The target is carbon monoxide dehydrogenase subunit G from Candidatus Sysuiplasma superficiale, possibly just one domain of it.

Target sequence: MKFTGEFEVKADAGSVFDFLTDAHRMASLVPDVENMEVTESGDIRMTVRVGLSFIKGRFNLRMRILNRIPKSHAEIQGNGSGSGSSVDFHGYCDISEEQGRSRVKWSADVTIGGLAATMGSRMVQNASEKYIAQLVESFRKAFEK

Starting binder sequence: GPDYDLDIEFDPDFRPTLDEIEELMRGAREYLEELREELEEADEEEREEIRQMMRLVREFIRKLRELYRRVEEEEEAQ

In silico complex, binder last:
Amino acid sequence: MKFTGEFEVKADAGSVFDFLTDAHRMASLVPDVENMEVTESGDIRMTVRVGLSFIKGRFNLRMRILNRIPKSHAEIQGNGSGSGSSVDFHGYCDISEEQGRSRVKWSADVTIGGLAATMGSRMVQNASEKYIAQLVESFRKAFEK
Amino acid sequence: GPDYDLDIEFDPDFRPTLDEIEELMRGAREYLEELREELEEADEEEREEIRQMMRLVREFIRKLRELYRRVEEEEEAQ
């Protein structure tokens, strides 16, 4: 499944890029993180109690930020599993700046497996959109003046 | 009962209709059947993992039946 969107924040592209590529700051936007670690190789590992729609449970996530272009572009690749379900995900964002404001255009490709996949594509898409909207709003609020 | 832990909870904001719960149960039963087919072709090490997943899916179906009954009762009590 593919998801795309864009939003604006009242911050320069450097600040937006630094936040998007800061594992601890980005993890703070995820509800119910039980633990989080960034390895020496830069891999991000975390355990969360978050759901894919109606299924909430303990998930182990592993992620890596890739292909950084400072102030302009970053990618993320990751996977997770728990409670009989799995997710694989690859995403990127493009950042542009106009007069001290930044526009972030983002894309994510998500594959869901196991028990959560039984929900059907419509339910999964609706849940994913809701979750993503909450993350975007939390991100935008982090740049409140 | 079975020796497994099911760590699945419904989101408090999840308010499905009876039809949506039926659709979820249908999908879960289909997945269970796929797992049964995989079990027949699996080697000995894979078989235990598949059986554990089947137990999780059965427990999920049981939780969906409980949810169905609760929603049905709420609609009748109006």
């Amino acid at each position: 499944m593919k998801f795309t969107g864009e939003f604006e924040v009242k911050a320069d592209a450097g600040s937006v890029f630094d936040f998007l590529t800061d594992a601890h700051r980005m993890a703070s936007l995820v509800p119910d993180v039980e633990n989080m670690e960034v390895t020496e190789s830069g891999d991000i590992r975390m355990t969360v109690r978050v759901g894919l729609s109606f299924i909430k449970g303990r998930f182990n996530l592993r992620m890596r930020i890739l292909n950084r272009i400072p102030k302009s572009h970053a990618e993320i690749q990751g996977n997770g599993s728990g409670s009989g379900s799995s997710v694989d995900f690859h995403g990127y964002c493009d950042i542009s700046e106009e007069q001290g404001r930044s526009r972030v255009k983002w894309s994510a490709d998500v594959t869901i497996g196991g028990l959560a996949a039984t929900m059907g594509s419509r339910m999964v898409q609706n849940a994913s959109e809701k979750y993503i909207a909450q993350l975007v709003e939390s991100f935008r609020k982090a740049f409140e003046k | 009962g079975p020796d497994y832990d099911l760590d699945i909870e419904f989101d408090p904001d999840f308010r499905p209709t009876l039809d949506e719960i039926e659709e979820l149960m249908r999908g879960a039963r289909e997945y269970l059947e796929e797992l049964r087919e995989e079990l027949e072709e699996a080697d000995e090490e894979e078989r235990e993992e598949i059986r554990q997943m089947m137990r999780l899916v059965r427990e999920f179906i049981r939780k969906l039946r409980e949810l169905y009954r609760r929603v049905e009762e709420e609609e009748e009590a109006q």

Every structure and outcome here is computed rather than measured, and reflects how a structure prediction model rates each variant's interface.

The first candidate puts lysine in place of Glu9 on the binder's strand, with alanine in place of Glu20 and phenylalanine in place of Ala28 on its first helix. It scores below the starting design, and the model cannot place it reliably. Glu9 normally forms a salt bridge with the target's Arg49, which lysine would repel. However, Glu20 also touches the target's Met123 and Ala28 grazes its Thr118, so the blame cannot be assigned.

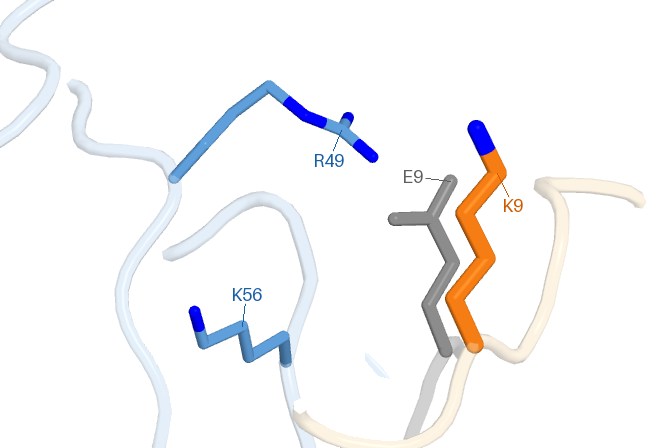
Lysine in place of Glu9, overlaid on the earlier pose near the target's Arg49 and Lys56, with the old side chain gray, the new one orange and target residues blue. Throughout, dashed lines are the polar contacts of just the one model drawn; the text goes by what most predictions agree on, which may be fewer bonds.

Proline in place of Asp11, in the loop after the strand, makes the binder less likely to bind, by the model. No dependable pose emerges. Asp11 lies against the target's Phe54 and Lys56 and shares a backbone hydrogen bond with Phe54. Proline has no amide hydrogen and restricts the backbone, so it probably disrupts this pairing.

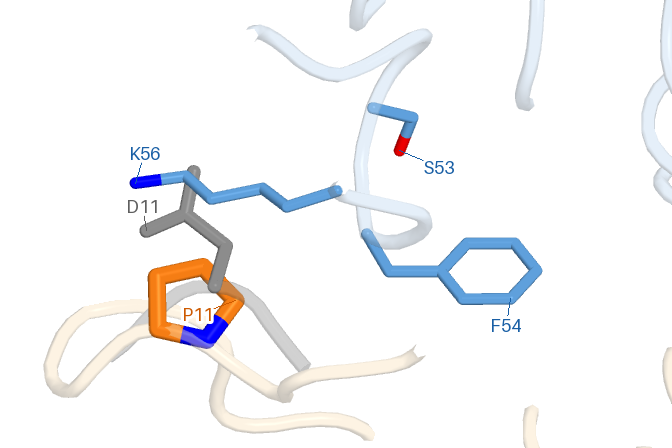
Proline in place of Asp11, overlaid on the earlier pose beside the target's Ser53, Phe54 and Lys56.

With phenylalanine in place of Leu24 on the first helix, the candidate scores about level with the starting design, which is kept. The ring meets the same hydrophobic target residues as leucine: Phe54, Met119 and Met123. It finds no new partner, and the binder's Tyr31 loses touch with the target's Leu115.

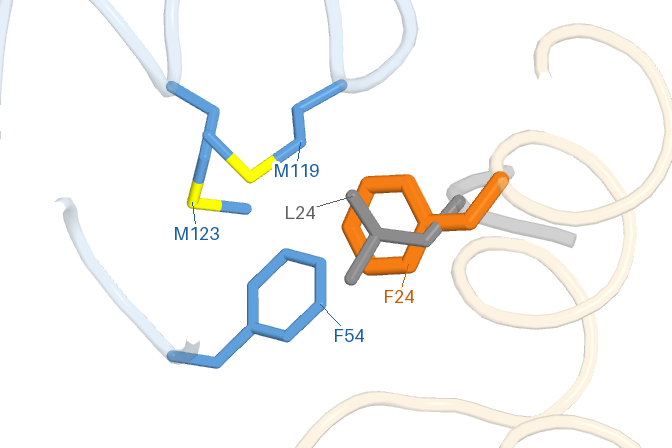
Phenylalanine in place of Leu24, with the target's Phe54, Met119 and Met123.

Valine in place of Ala28, a turn along that helix, leaves the prediction essentially unchanged. Alanine only brushes the target's Thr118, whereas valine rests against its Leu115. The larger side chain fits, but one small hydrophobic contact apparently adds too little to matter.

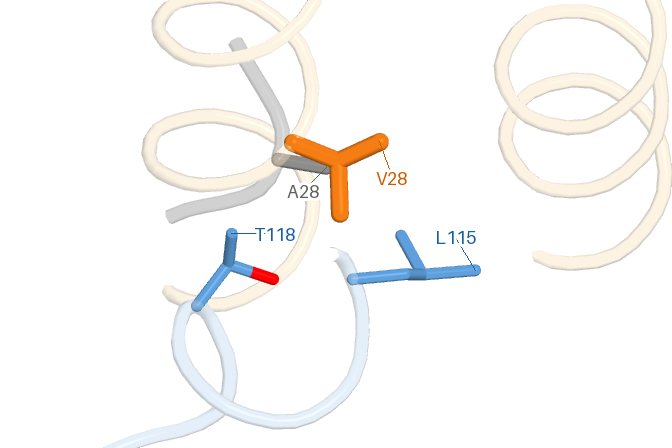
Valine in place of Ala28, near the target's Leu115 and Thr118.

The next candidate has tyrosine in place of Glu9 and is about as likely to bind as the starting design, by the model. The salt bridge to the target's Arg49 and the backbone bond to its Lys56 disappear, and the ring lies against Lys56 instead. The binder's Asp11 shifts its backbone bond from the target's Phe54 to Ser53. The salt bridge thus seems dispensable when other contacts compensate.

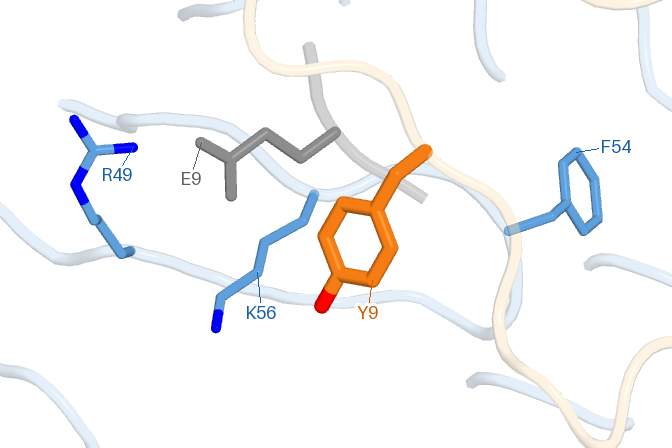
Tyrosine in place of Glu9, with the target's Arg49, Phe54 and Lys56.

Lysine in place of Leu24 scores below the starting design. The model finds no convincing arrangement for the pair. Leucine and phenylalanine both sit comfortably among the target's Phe54, Met119 and Met123, so the likely problem is burying a charge in that oily patch.

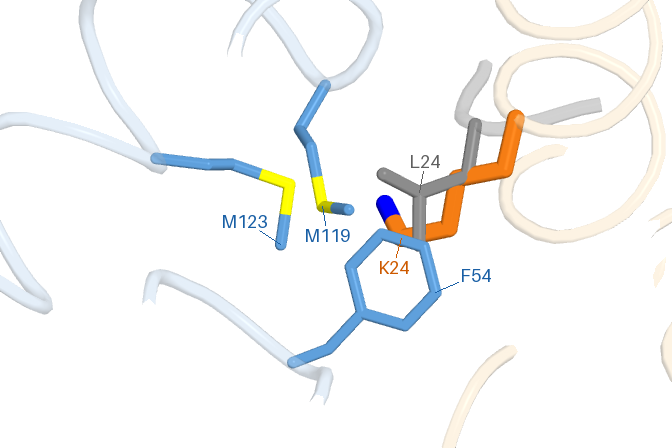
Lysine in place of Leu24, with the target's Phe54, Met119 and Met123.

On the strand, phenylalanine in place of Ile8 makes no real difference to the prediction. Isoleucine just reaches the target's Ile55, Lys56, Ser83 and Leu115, while the ring makes firmer contact with Ile55 and Ser83. The binder's Asp7 loses its salt bridge to the target's Arg49, which may cancel the gain.

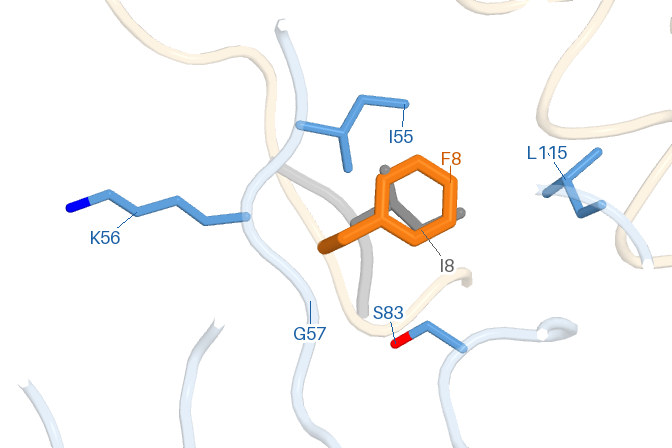
Phenylalanine in place of Ile8, among the target's Ile55, Lys56, Ser83 and Leu115.

Tryptophan in place of Asp11 and glycine in place of Asp13, both in the loop, come with asparagine in place of Gly27 on the first helix. This candidate is less likely to bind, by the model, and its pose is uncertain. Asp13 has no lasting target contact and Gly27 only skims the target's Thr118. That makes the bulky ring at position 11, beside the target's Phe54 and Lys56, a reasonable suspect, though it is not tested alone.

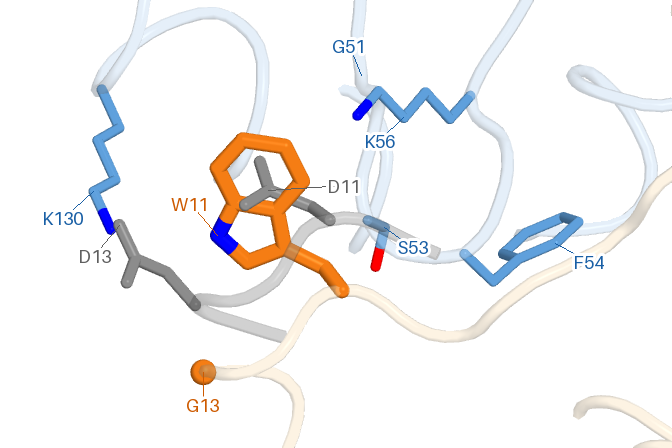
Tryptophan in place of Asp11 and glycine in place of Asp13, near the target's Ser53, Phe54 and Lys56.

Another candidate combines leucine in place of Ile8, isoleucine in place of Glu20 and, on the second helix, threonine in place of Phe60. It scores below the starting design, with no trustworthy pose. The binder's Phe60 ordinarily covers the target's Phe54, Ile55 and Leu115, which a small polar threonine could hardly do. The other two changes may contribute as well.

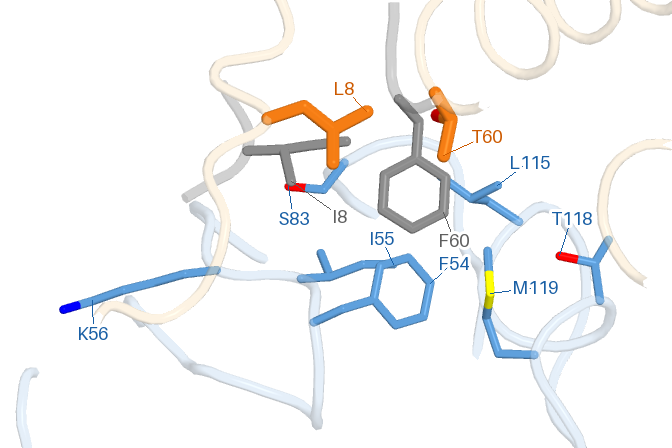
Threonine in place of Phe60 and leucine in place of Ile8, with the target's Phe54, Ile55 and Leu115.

Aspartate in place of Glu20 makes the binder far more likely to bind, by the model, and this becomes the best design so far. The shorter side chain keeps its charge, leaves the target's Met123 and only grazes its Phe54. The gains lie elsewhere: the binder's Asp3 forms a backbone hydrogen bond with the target's Gly84, and Asp7 meets the target's Arg58 and pairs with its backbone. Withdrawing a carboxylate from a hydrophobic surface may let the binder settle differently, but the local contacts do not explain so large an effect.

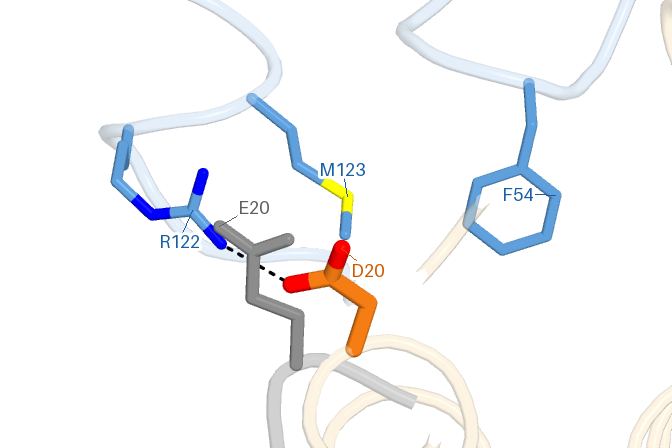
Aspartate in place of Glu20, near the target's Phe54, Arg122 and Met123.

Built on the Asp20 design, a candidate with leucine in place of Ile8 scores below it. Isoleucine now sits against the target's Ile55, and leucine keeps that contact while adding Ser83. The contacts therefore do not account for the drop. Isoleucine's stronger preference for strands is one possible reason.

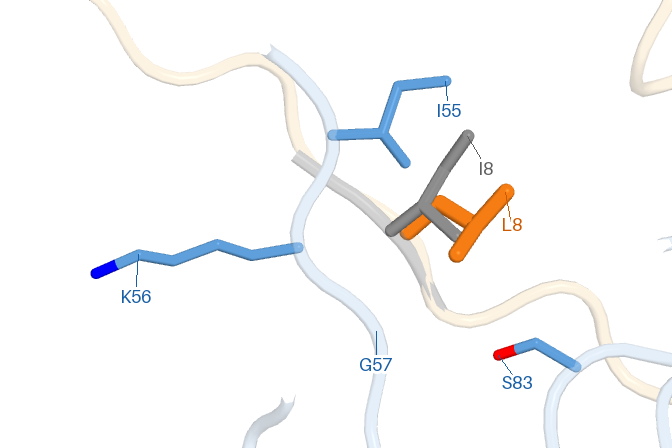
Leucine in place of Ile8, with the target's Ile55, Lys56 and Ser83.

Phenylalanine in place of Leu24, now alongside Asp20, scores above the best design so far and is carried forward. The ring keeps the target's Phe54, Met119 and Met123 and also reaches Leu52, Ser53 and Ile55. The binder's Asp20 settles against Phe54, and the backbone of its Gly27 forms a hydrogen bond with the target's Thr118. This same change was neutral earlier, which suggests that the ring's value depends on how the surrounding binder sits.

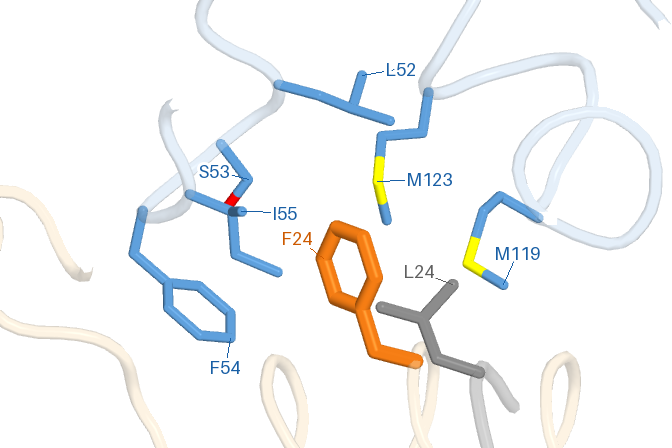
Phenylalanine in place of Leu24, with the target's Leu52 to Ile55, Met119 and Met123.

The next candidate has isoleucine in place of Phe14 in the loop, plus methionine in place of Glu23 and leucine in place of Gly27 on the first helix. By the model it is more likely to bind, and all three changes are kept. Ile14 retains the target's Phe54 but gives up Ser53. Met23 offers the target's Met123 a nonpolar neighbor where there was a charge, and Leu27 trades the bond to Thr118 for contact with Met119. Elsewhere, the binder's Asp3 gains the target's Ser81, while Asp20 eases off Phe54 and Phe24 off Leu52. Better hydrophobic cover of the target's helix is a plausible explanation, but no single change can take the credit.

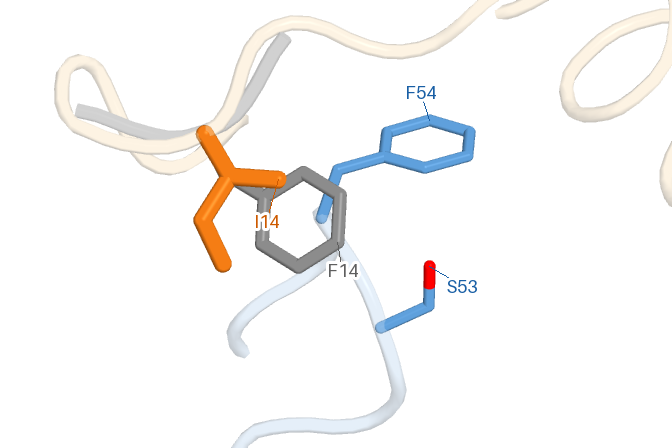
Isoleucine in place of Phe14, beside the target's Ser53 and Phe54.

Proline in place of Ile21 scores far below the best design so far. The model can no longer position the binder with confidence. Ile21 has only a glancing contact with the target's Phe54, so the likelier cause is distortion of the first helix, which carries Met23, Phe24 and Leu27.

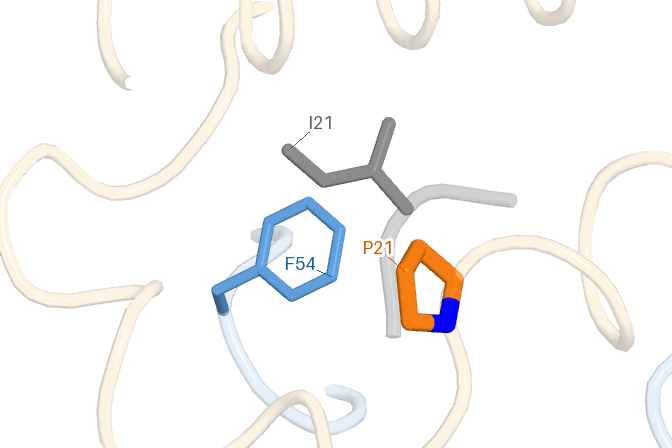
Proline in place of Ile21, overlaid on the earlier pose near the target's Phe54.

With lysine in place of Leu56 on the second helix, the binder is much less likely to bind, by the model. Leucine rests on the target's loop at Ser83 and Gly84, whereas lysine finds no stable partner. The binder's Ile8 picks up Ser83, but Asp3 loses its backbone bond to Gly84. A long, charged side chain seems a poor support for this loop.

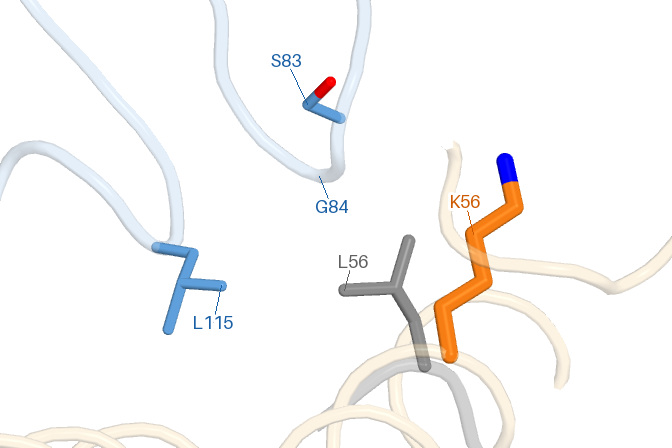
Lysine in place of Leu56, with the target's Ser83, Gly84 and Leu115.

Phenylalanine in place of Asp3, near the binder's N terminus, joins valine in place of Leu27 and tryptophan in place of Tyr31 on the first helix. The candidate scores far below the best design so far. Position 3 loses the target's Ser81 and Gly84, and the binder's Leu56 loses Ser83, which Ile8 now touches. Val27 keeps the target's Met119 and adds Thr118, while Trp31 keeps Leu115 and Thr118 but drops Gly114. The helix contacts largely survive, pointing tentatively to position 3.

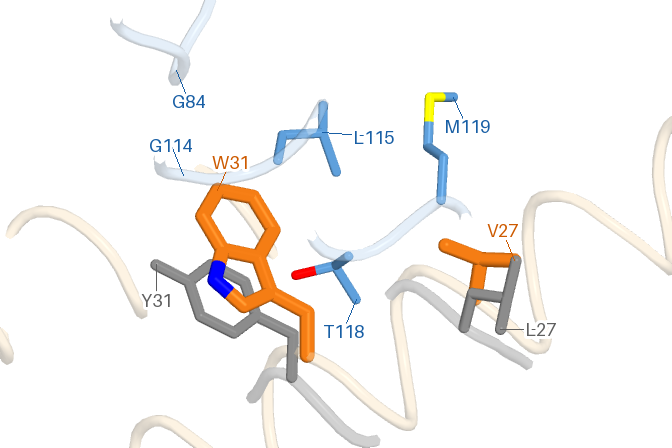
Tryptophan in place of Tyr31 and valine in place of Leu27, near the target's Gly114, Leu115, Thr118 and Met119.

A candidate with leucine in place of Asp3, tyrosine in place of Ile14 and asparagine in place of Asp20 is far less likely to bind, by the model. Tyr14 keeps the target's Phe54 and adds Ser53, and Asn20 grazes Phe54 just as aspartate does. The visible loss is again at position 3, which leaves the target's Ser81 and Gly84, although removing the charge at position 20 could matter too.

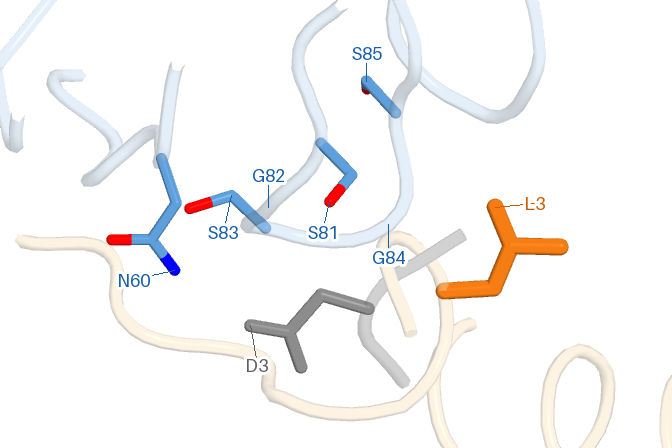
Leucine in place of Asp3, with the target's Asn60 and Ser81 to Ser85.

Glutamate in place of Asp3, isoleucine in place of Asp5 and tyrosine in place of Leu6, all in the N-terminal loop, together score below the best design so far. Positions 3 and 5 make no steady target contact. Tyr6 gives up leucine's hold on the target's Ser83 for a faint touch on Arg58, and the binder's Ile8 shifts from the target's Ile55 to Ser83. Keeping a negative charge at position 3 is not enough to hold the loop in this combination.

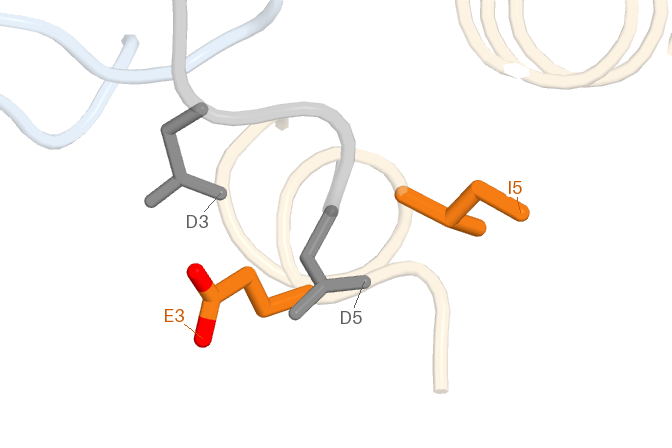
Glutamate in place of Asp3 and isoleucine in place of Asp5, with the old binder overlaid on the new pose and no target residue close enough to draw.

Alanine in place of Phe60 leaves the binder far less likely to bind, by the model. The ring spans the target's Ile55 and Leu115, while the methyl group scarcely reaches Leu115. The binder's Asp3 also loses the target's Ser81 and Gly84, and Leu56 loses Ser83. This suggests that the ring both fills a hydrophobic gap and steadies neighboring contacts.

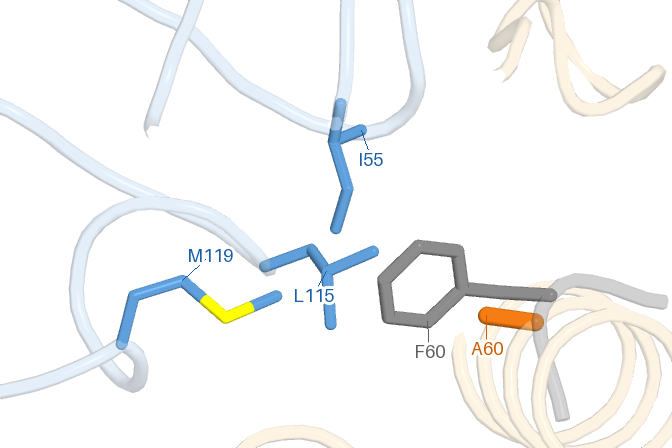
Alanine in place of Phe60, with the target's Ile55, Leu115 and Met119.

The best design overall carries Ile14, Asp20, Met23, Phe24 and Leu27. It scores far above the starting design, and the model is confident in its interface.

Final binder sequence: GPDYDLDIEFDPDIRPTLDDIEMFMRLAREYLEELREELEEADEEEREEIRQMMRLVREFIRKLRELYRRVEEEEEAQ

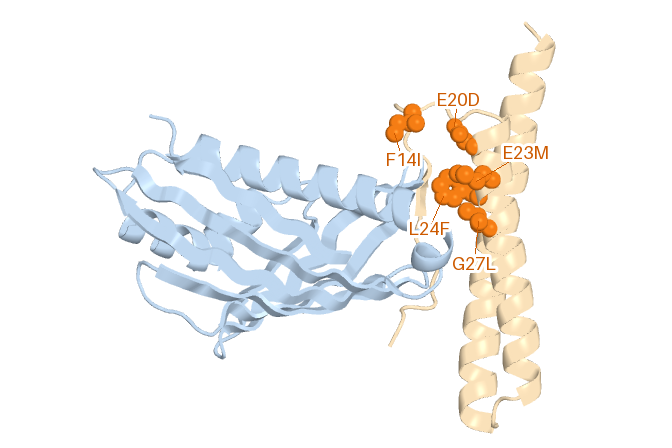
The final complex, with the target pale blue, the binder pale orange and side chains that differ from the start as orange spheres.

For this target, the predictions favor hydrophobic cover over Phe54, Ile55, Leu115, Met119 and Met123. The binder provides it with large aromatic rings at positions 24 and 60, supported by Phe10, Ile14, Met23, Leu27 and Tyr31. At position 20, short aspartate is preferred to glutamate.

They also favor backbone pairing of binder residues 7, 9 and 11 with the target's Arg58, Lys56 and Phe54, with isoleucine rather than leucine at position 8. Acidic side chains at 7, 9 and 11 form salt bridges with the target's Arg58, Arg49 and Lys56, though position 9 tolerates tyrosine in the starting design. The target's Ser81 to Gly84 stretch is held by the binder's Leu56 and Asp3, although the evidence for aspartate comes only from combined changes. The predictions argue against lysine at 24 or 56, proline at 11 or 21, and a small side chain at 60.